Side-chain replacements in a minibinder against stage V sporulation protein G

The target was the bacterial stage V sporulation protein G. The site was a stretch of beta strands with their adjoining loops and one end of a helix, where aromatic and aliphatic side chains lay among asparagines, lysines and arginines.

Target sequence: MQVTSVKVTKISGKGSFKGYAEVVLDNCFVVENIRIFERDGRFMLAFPSRKTKGGKFINVAHPINNETREMITEAVKKCC

Starting binder, a helical design of 73 residues: GRKYREEIKIALETLIEIIDMGSVEIRQNALNMFAYLDELEEKNGYVEVDEDEEEDVEYILKNVAKLYKLVNQ

In silico complex, binder last:
Amino acid sequence: MQVTSVKVTKISGKGSFKGYAEVVLDNCFVVENIRIFERDGRFMLAFPSRKTKGGKFINVAHPINNETREMITEAVKKCC
Amino acid sequence: GRKYREEIKIALETLIEIIDMGSVEIRQNALNMFAYLDELEEKNGYVEVDEDEEEDVEYILKNVAKLYKLVNQ
């Protein structure tokens, strides 16, 4: 599985939050609303989720192993 | 207040970096909490949050404390 396209939409003036990413996997599947955070040389992606009652979260689409997470993170970072 | 939430965000950021080599699911949940606190700061600026948001912050603090104990074992 490969990241075949990245679109970054930067948002100005916010602390660690730098904007949104969209990634296309294998030219056929898009993951939208990935949030980009950067602080003190740390680059992090928050994959799409929604909050439920009581401060809990349900993940919408996210990597299930570190290798995939790192591959997507690197691809997005190169486009920043 | 705002300073308190900022300290929680910093703790989460540090934990996320350490958890990078651990469970992907635990790391994702820590990032969800970090992002929520960041969104509250954007929404409210330096104004206090409402009761429901305050309850969410308290829940997040409890989870941060649990994660901190886990990492420091």

All structures were predicted, and every change in binding was a computational model's judgment of those structures, with nothing measured. Each variant was made from the current lead and compared with it.

The first variant changed isoleucine 16 to proline in the binder's first helix, and it outperformed the starting design in silico by a wide margin. The isoleucine had rested against target Met44, whereas the proline touched both Met44 and Arg42. Nearby, the backbone of binder Leu12 gained a hydrogen bond to target Arg39, and binder Asp20 formed a salt bridge with target Arg42. Binder Arg27 also bonded to target Asn66, while binder Glu13, Glu17 and Glu25 lost interactions. Proline restricts the backbone, so it may have changed how the helix sat against the target. This variant became the current lead.

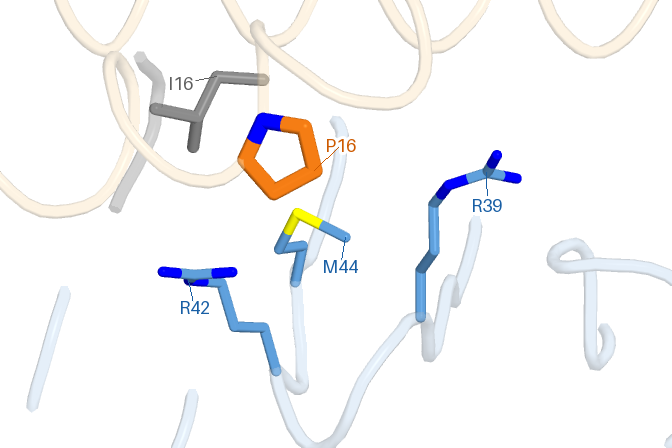
Binder isoleucine 16 to proline, with the old side chain gray, the new one orange, and target Arg39, Arg42 and Met44 blue. Dashes in these pictures mark polar contacts in a single prediction; the text goes by what most predictions agree on, which may be fewer bonds.

Aspartate 20 to tryptophan in the first helix came together with glutamine 28 to asparagine in the second. The pair underperformed the current lead in silico. Tryptophan lay against target Arg42 but could not keep the salt bridge. The shorter asparagine bonded to the backbone of target Pro63, giving up glutamine's hydrogen bonds to target Asn59 and Arg69 and its contact with His62. Either loss could have been responsible.

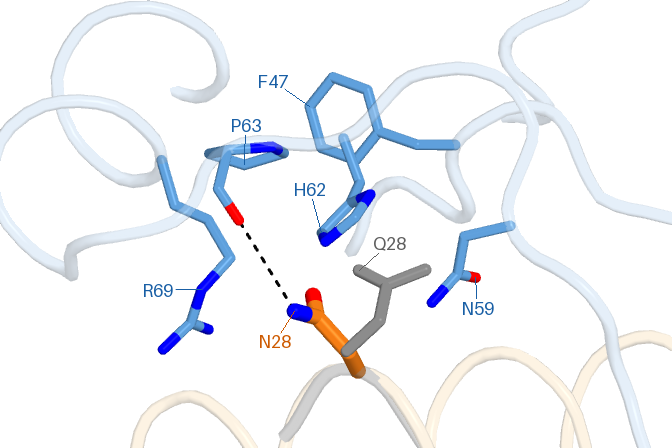
Binder glutamine 28 to asparagine, with target Asn59, His62, Pro63 and Arg69.

With isoleucine 60 to glutamate in the third helix, the binder underperformed badly in silico. Isoleucine had covered target Gly55 and Phe57. Glutamate still touched Phe57 and formed a salt bridge with target Lys51, but binder Asp56 lost its own bridge to that lysine and its hold on target Gly54. The new carboxylate seemed to compete with an existing one while placing a charge beside an aromatic ring.

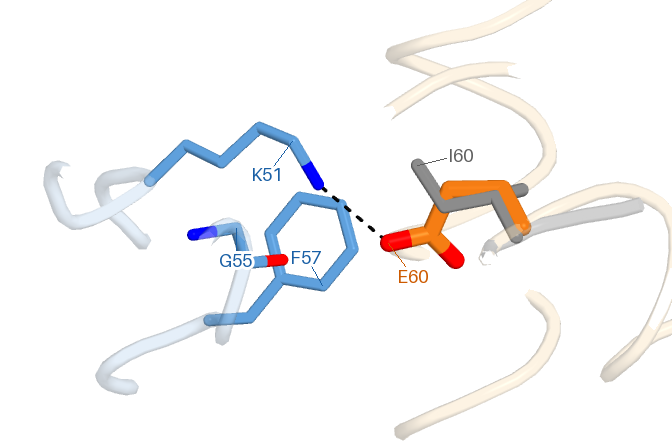
Binder isoleucine 60 to glutamate, beside target Lys51, Gly55 and Phe57.

Changing arginine 27 to proline in the second helix gave a variant that greatly underperformed in silico. The arginine had hydrogen-bonded to target Asn66, lain along Arg69 and paired with Glu70. The variant could not be placed reliably on the target. Besides removing those interactions, proline probably disturbed the helix, since it has no backbone amide hydrogen to donate.

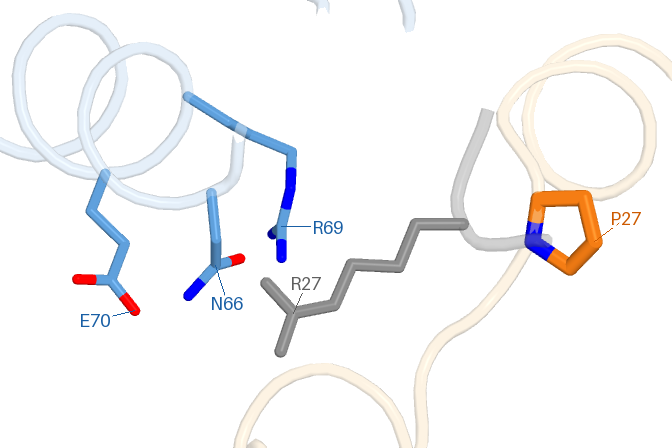
Binder arginine 27 to proline, near target Asn66, Arg69 and Glu70.

The next variant combined phenylalanine 34 to proline and glutamate 39 to glutamine, both in the second helix, and it underperformed heavily in silico. Binder Phe34 had nestled among target Ser16, Phe37, Arg39 and Met44, and binder Glu39 had formed a salt bridge with target Arg35. No dependable binding arrangement emerged. The lost ring, the lost charge and strain in the helix were all plausible causes that could not be separated.

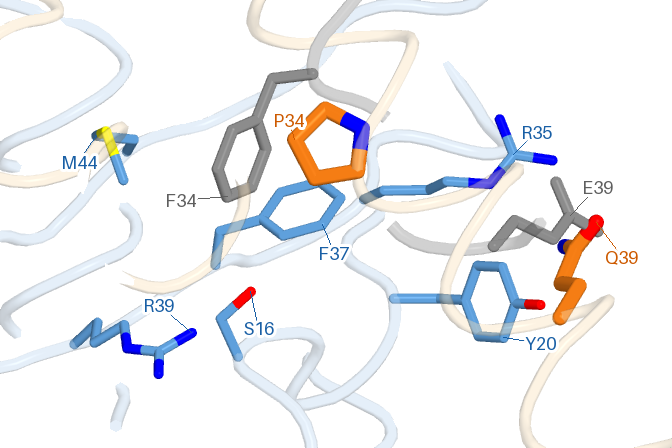
Binder phenylalanine 34 to proline and glutamate 39 to glutamine, with target Ser16, Arg35, Phe37, Arg39 and Met44.

Aspartate 56 to tyrosine, in the third helix, underperformed the current lead in silico. Aspartate had paired with target Lys51 and hydrogen-bonded to the backbone of Gly54 and Gly55. Tyrosine instead leaned on target Lys51, Gly55 and Phe57 and bonded to the Thr52 backbone, while binder Ile60 lost its contacts. Aromatic bulk appeared to be a poor trade for a carboxylate at this turn.

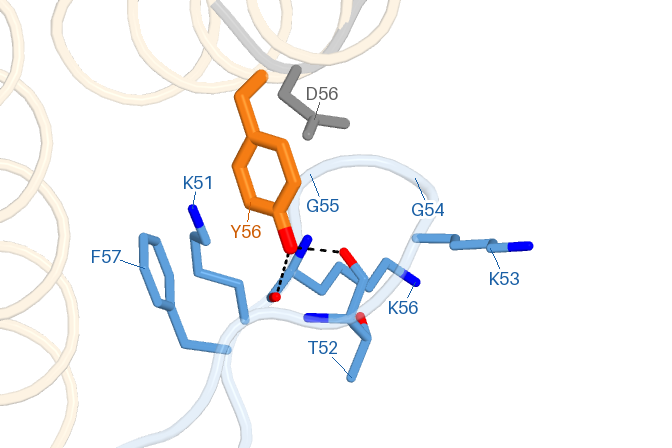
Binder aspartate 56 to tyrosine, against the target segment from Lys51 to Phe57.

A variant carrying glutamine 28 to arginine underperformed by a large margin in silico. From the second helix, arginine still touched target Asn59 and His62, but the hydrogen bonds to Asn59 and Arg69 were gone. Binder Ile60 also slipped off target Phe57, and a new bond from binder Asp38 to target Ser16 did not compensate. An amide both donates and accepts hydrogen bonds, which probably suited this spot better than a positive donor near target Arg69.

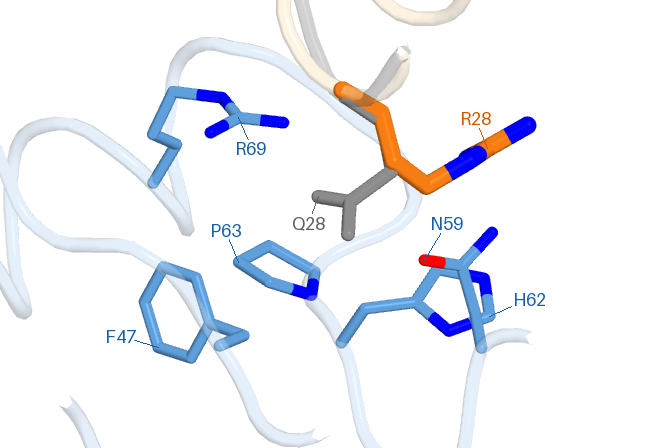
Binder glutamine 28 to arginine, among target Phe47, Asn59, His62 and Arg69.

In the first helix, proline 16 to tyrosine underperformed in silico. Tyrosine kept the contacts with target Arg42 and Met44, reached Arg39 and added a backbone hydrogen bond to Arg42. However, binder Leu12 lost its backbone bond to target Arg39. The local shape set by proline may have mattered more than the area covered.

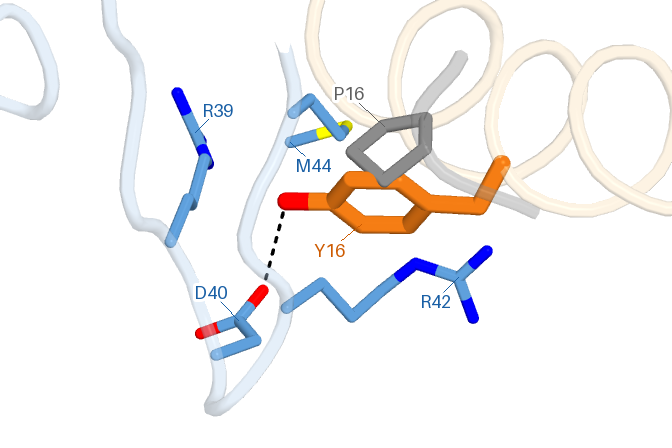
Binder proline 16 to tyrosine, with target Arg39, Asp40, Arg42 and Met44.

Asparagine 32 to glutamine in the second helix was paired with isoleucine 60 to tryptophan in the third. In silico, the variant underperformed severely. The asparagine had hydrogen-bonded to target Ser49 and Asn59, and both original residues had touched target Phe57. The model found no trustworthy placement afterward. Larger side chains may have crowded that ring, but neither replacement could be blamed alone.

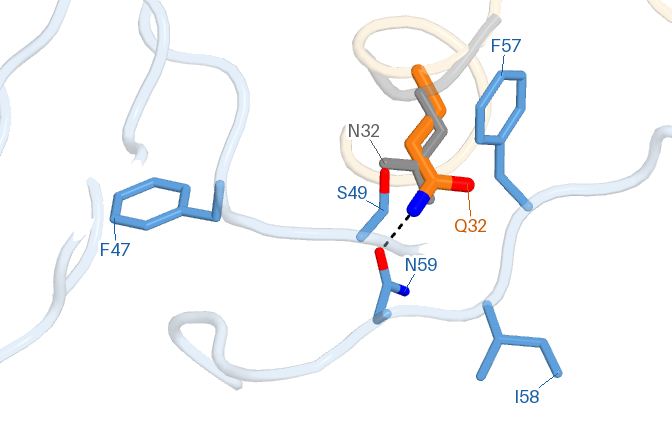
Binder asparagine 32 to glutamine, near target Ser49, Phe57 and Asn59.

Isoleucine 60 to threonine performed on a par with the current lead in silico and was not kept. Threonine only grazed target Gly55 and no longer reached Phe57, and binder Leu12 lost its bond to target Arg39. These contacts thus looked dispensable, suggesting that the earlier glutamate at this position had suffered mainly from its charge.

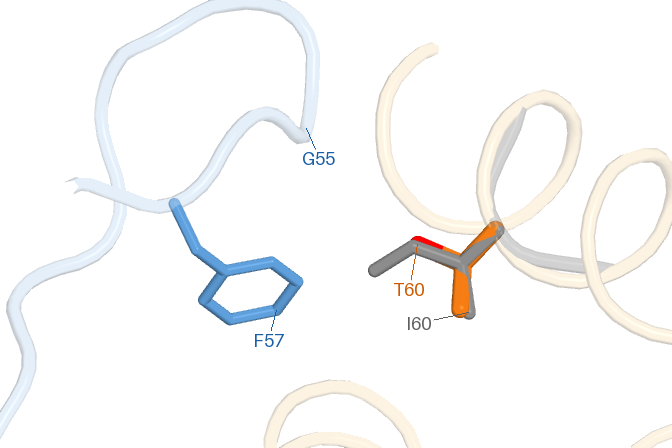
Binder isoleucine 60 to threonine, beside target Gly55 and Phe57.

The single replacement of asparagine 32 to tryptophan strongly underperformed in silico. Where the small amide had linked target Ser49 and Asn59 alongside Phe57, the variant yielded no convincing complex. The indole was probably too large for that space and unable to reproduce the hydrogen bonds.

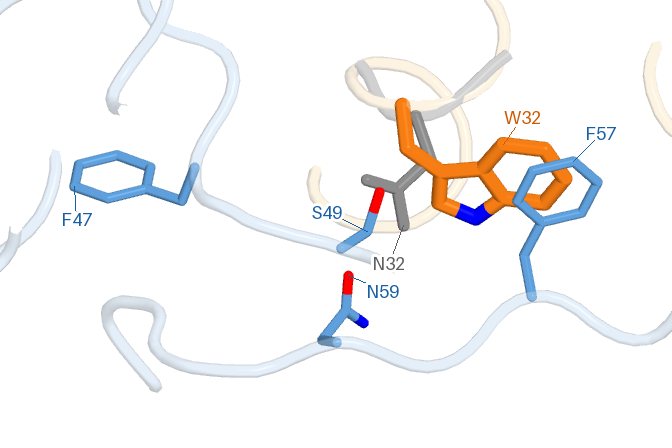
Binder asparagine 32 to tryptophan, with target Phe47, Ser49, Phe57 and Asn59.

Glutamate 13 to aspartate and methionine 21 to lysine, both in the first helix, together outperformed the current lead in silico. Glutamate had only brushed target Arg39, whereas the shorter aspartate formed a salt bridge with it, despite lying near the like-charged target Asp40. Binder position 21 had no consistent contact before or after. The bridge was the more visible explanation, though neither replacement was tested alone. Both were carried forward.

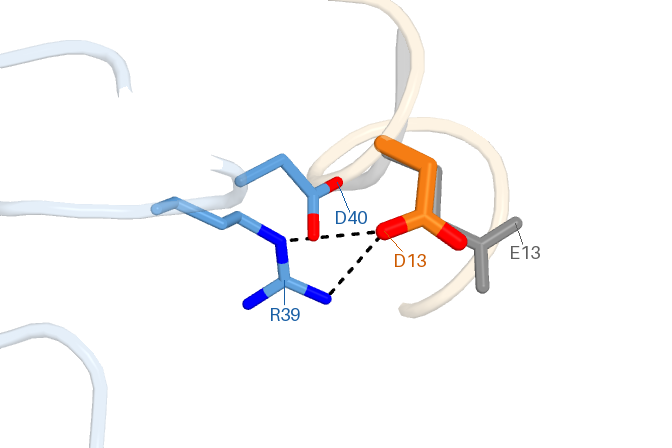
Binder glutamate 13 to aspartate, next to target Arg39 and Asp40.

In the second helix, valine 24 to asparagine outperformed the current lead in silico. Valine had simply rested on target Ile64 and Asn65. Asparagine preserved those contacts and added hydrogen bonds to target Arg69 and to the backbone of Pro63 and Ile64, while binder Gln28 settled against Arg69. A small amide apparently satisfied polar groups on this loop that valine could only cover. The variant became the current lead.

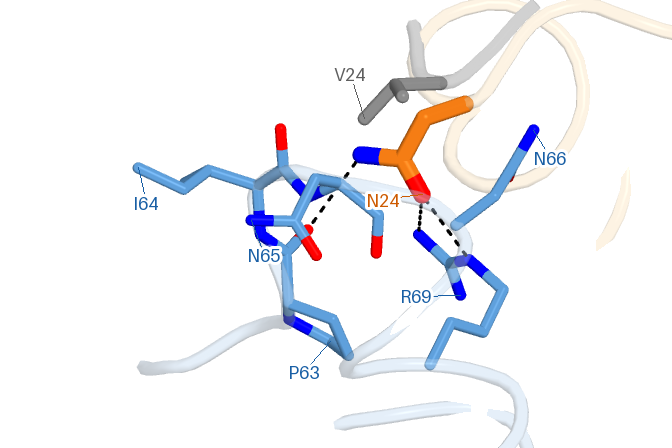
Binder valine 24 to asparagine, with target Pro63, Ile64, Asn65, Asn66 and Arg69.

Lengthening aspartate 56 to glutamate made no appreciable difference in silico, and aspartate stayed. Glutamate retained the salt bridge with target Lys51 and the bond to the Gly54 backbone, and it still touched Gly55 without bonding to it. Read alongside the tyrosine variant, this suggested that charge counted for more than exact length.

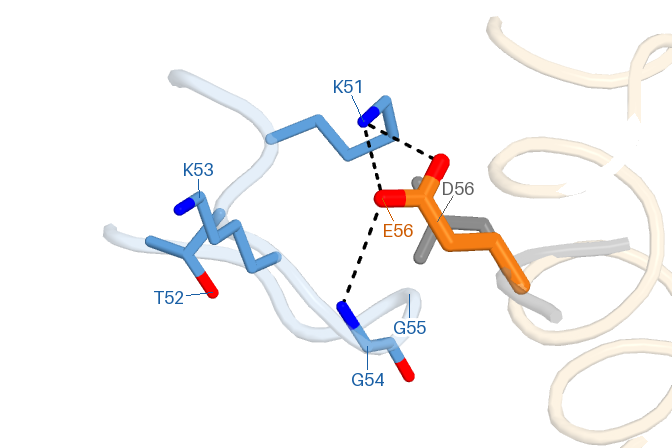
Binder aspartate 56 to glutamate, against the target segment from Lys51 to Gly55.

Glutamate 41 to aspartate, in the second helix, roughly matched the current lead in silico and was not adopted. Neither side chain engaged the target steadily, and the charge was unchanged. A new contact between binder Tyr59 and target Gly54 brought no evident benefit.

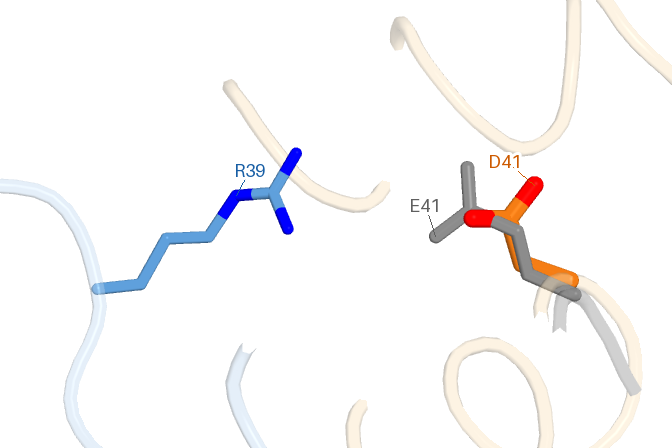
Binder glutamate 41 to aspartate, shown with target Arg39.

Asparagine 24 to aspartate was combined with glutamine 28 to tryptophan, and this variant underperformed sharply in silico. Aspartate lost the asparagine's hydrogen bonds and scarcely reached target Ile64. Tryptophan lay across target His62, Pro63 and Arg69 without glutamine's hydrogen bonds. Binder Arg27 also lost its bridge to target Glu70, and binder Leu31 left target Met44 and Leu45. The loss of the amides and the added bulk may together have unseated this part of the second helix.

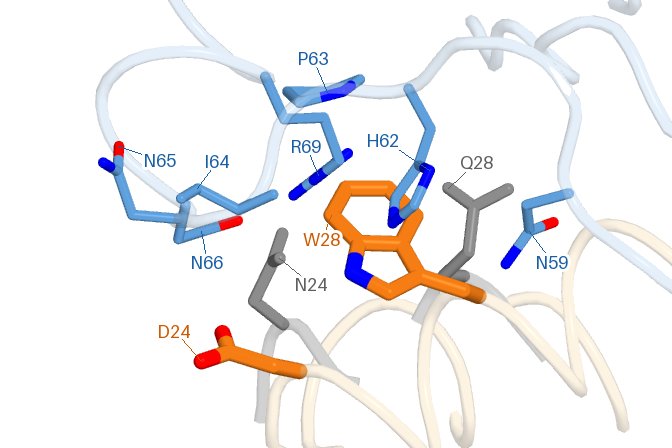
Binder asparagine 24 to aspartate and glutamine 28 to tryptophan, with target Asn59, His62, Pro63, Ile64 and Arg69.

The variant with aspartate 20 to glutamate came out about level in silico, leaving the current lead in place. Either acid formed the salt bridge from the first helix to target Arg42, whose flexible side chain presumably accommodated the extra length.

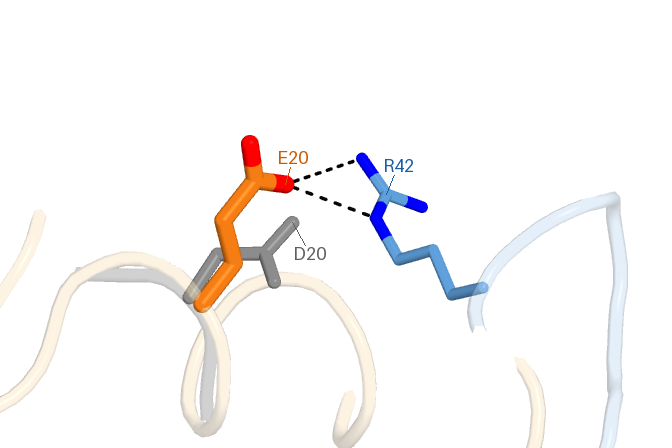
Binder aspartate 20 to glutamate, beside target Arg42.

Arginine 27 to histidine underperformed in silico. Histidine touched and hydrogen-bonded to target Arg69, removing a close approach of positive charges. However, it gave up the bond to target Asn66 and the bridge to Glu70, and binder Gln28 no longer rested on target Arg69. Arginine's reach and charge seemed to be worth the repulsion.

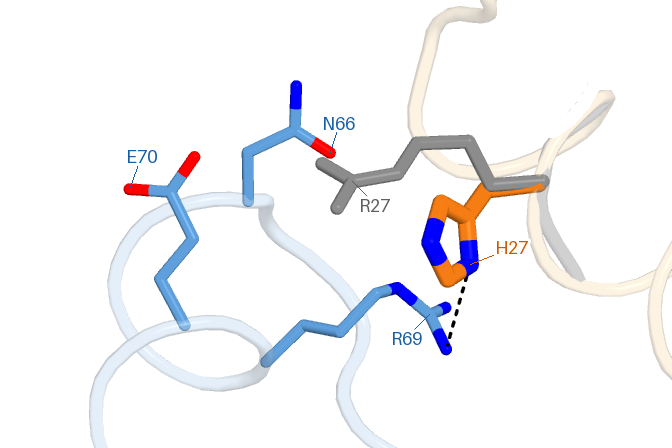
Binder arginine 27 to histidine, near target Asn66, Arg69 and Glu70.

At the same position, arginine 27 to tyrosine underperformed the current lead in silico. The ring lay on target Arg69 and the residue bonded to the Leu45 backbone, while binder Leu31 gained contact with target Ala46. The links to target Asn66 and Glu70 disappeared, as did the hydrogen bonds from binder Asn24 to target Ile64 and from binder Gln28 to target Arg69. The new contacts apparently could not make up for the disturbed polar network.

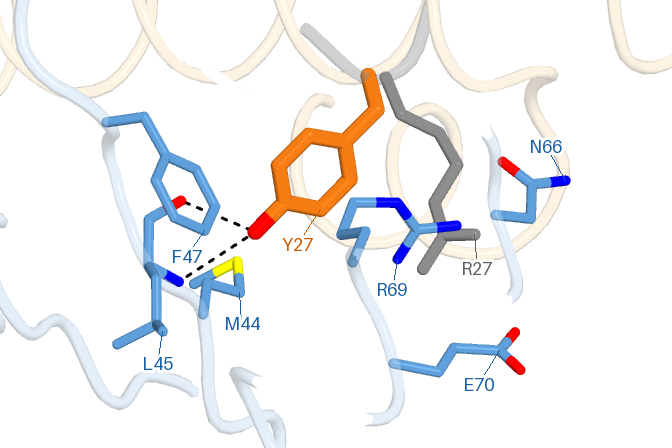
Binder arginine 27 to tyrosine, with target Leu45, Asn66, Arg69 and Glu70.

The best design overall carried glutamate 13 to aspartate, isoleucine 16 to proline, methionine 21 to lysine and valine 24 to asparagine. It far outperformed the starting design in silico, and its interface was predicted with confidence.

Final binder: GRKYREEIKIALDTLPEIIDKGSNEIRQNALNMFAYLDELEEKNGYVEVDEDEEEDVEYILKNVAKLYKLVNQ

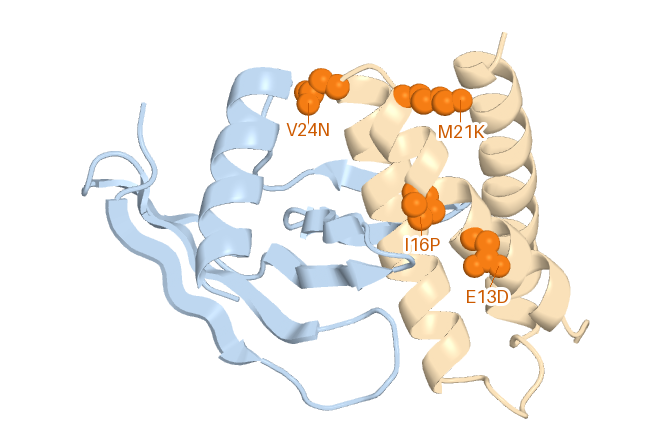
The whole final complex, with the target pale blue, the binder pale orange and the side chains that differ from the start as orange spheres.

The predictions favored an interface centered on the binder's second helix, with closely fitted polar side chains. These were asparagine at 24 for the target's Pro63 and Ile64 backbone, arginine at 27 for its Asn66 and Glu70, glutamine at 28 for its Asn59 and Arg69, and asparagine at 32 for its Ser49 and Asn59. Binder Leu31, Phe34 and Tyr36 covered the target's Met44, Phe37 and Phe57, although their separate contributions were not tested. On the flanks, the predictions favored proline at binder position 16 and an acid of either length at 20 and 56, facing target Arg42 and Lys51. Aspartate at 13, facing target Arg39, was favored in combination with lysine at 21, and position 60 accepted isoleucine or threonine.

The predictions went against the variants with proline in the second helix, larger side chains at binder positions 28 or 32, aromatic rings at 27 or 56, or a competing acid at 60. Covering more of the target generally did not improve predicted binding when it cost established hydrogen bonds or salt bridges.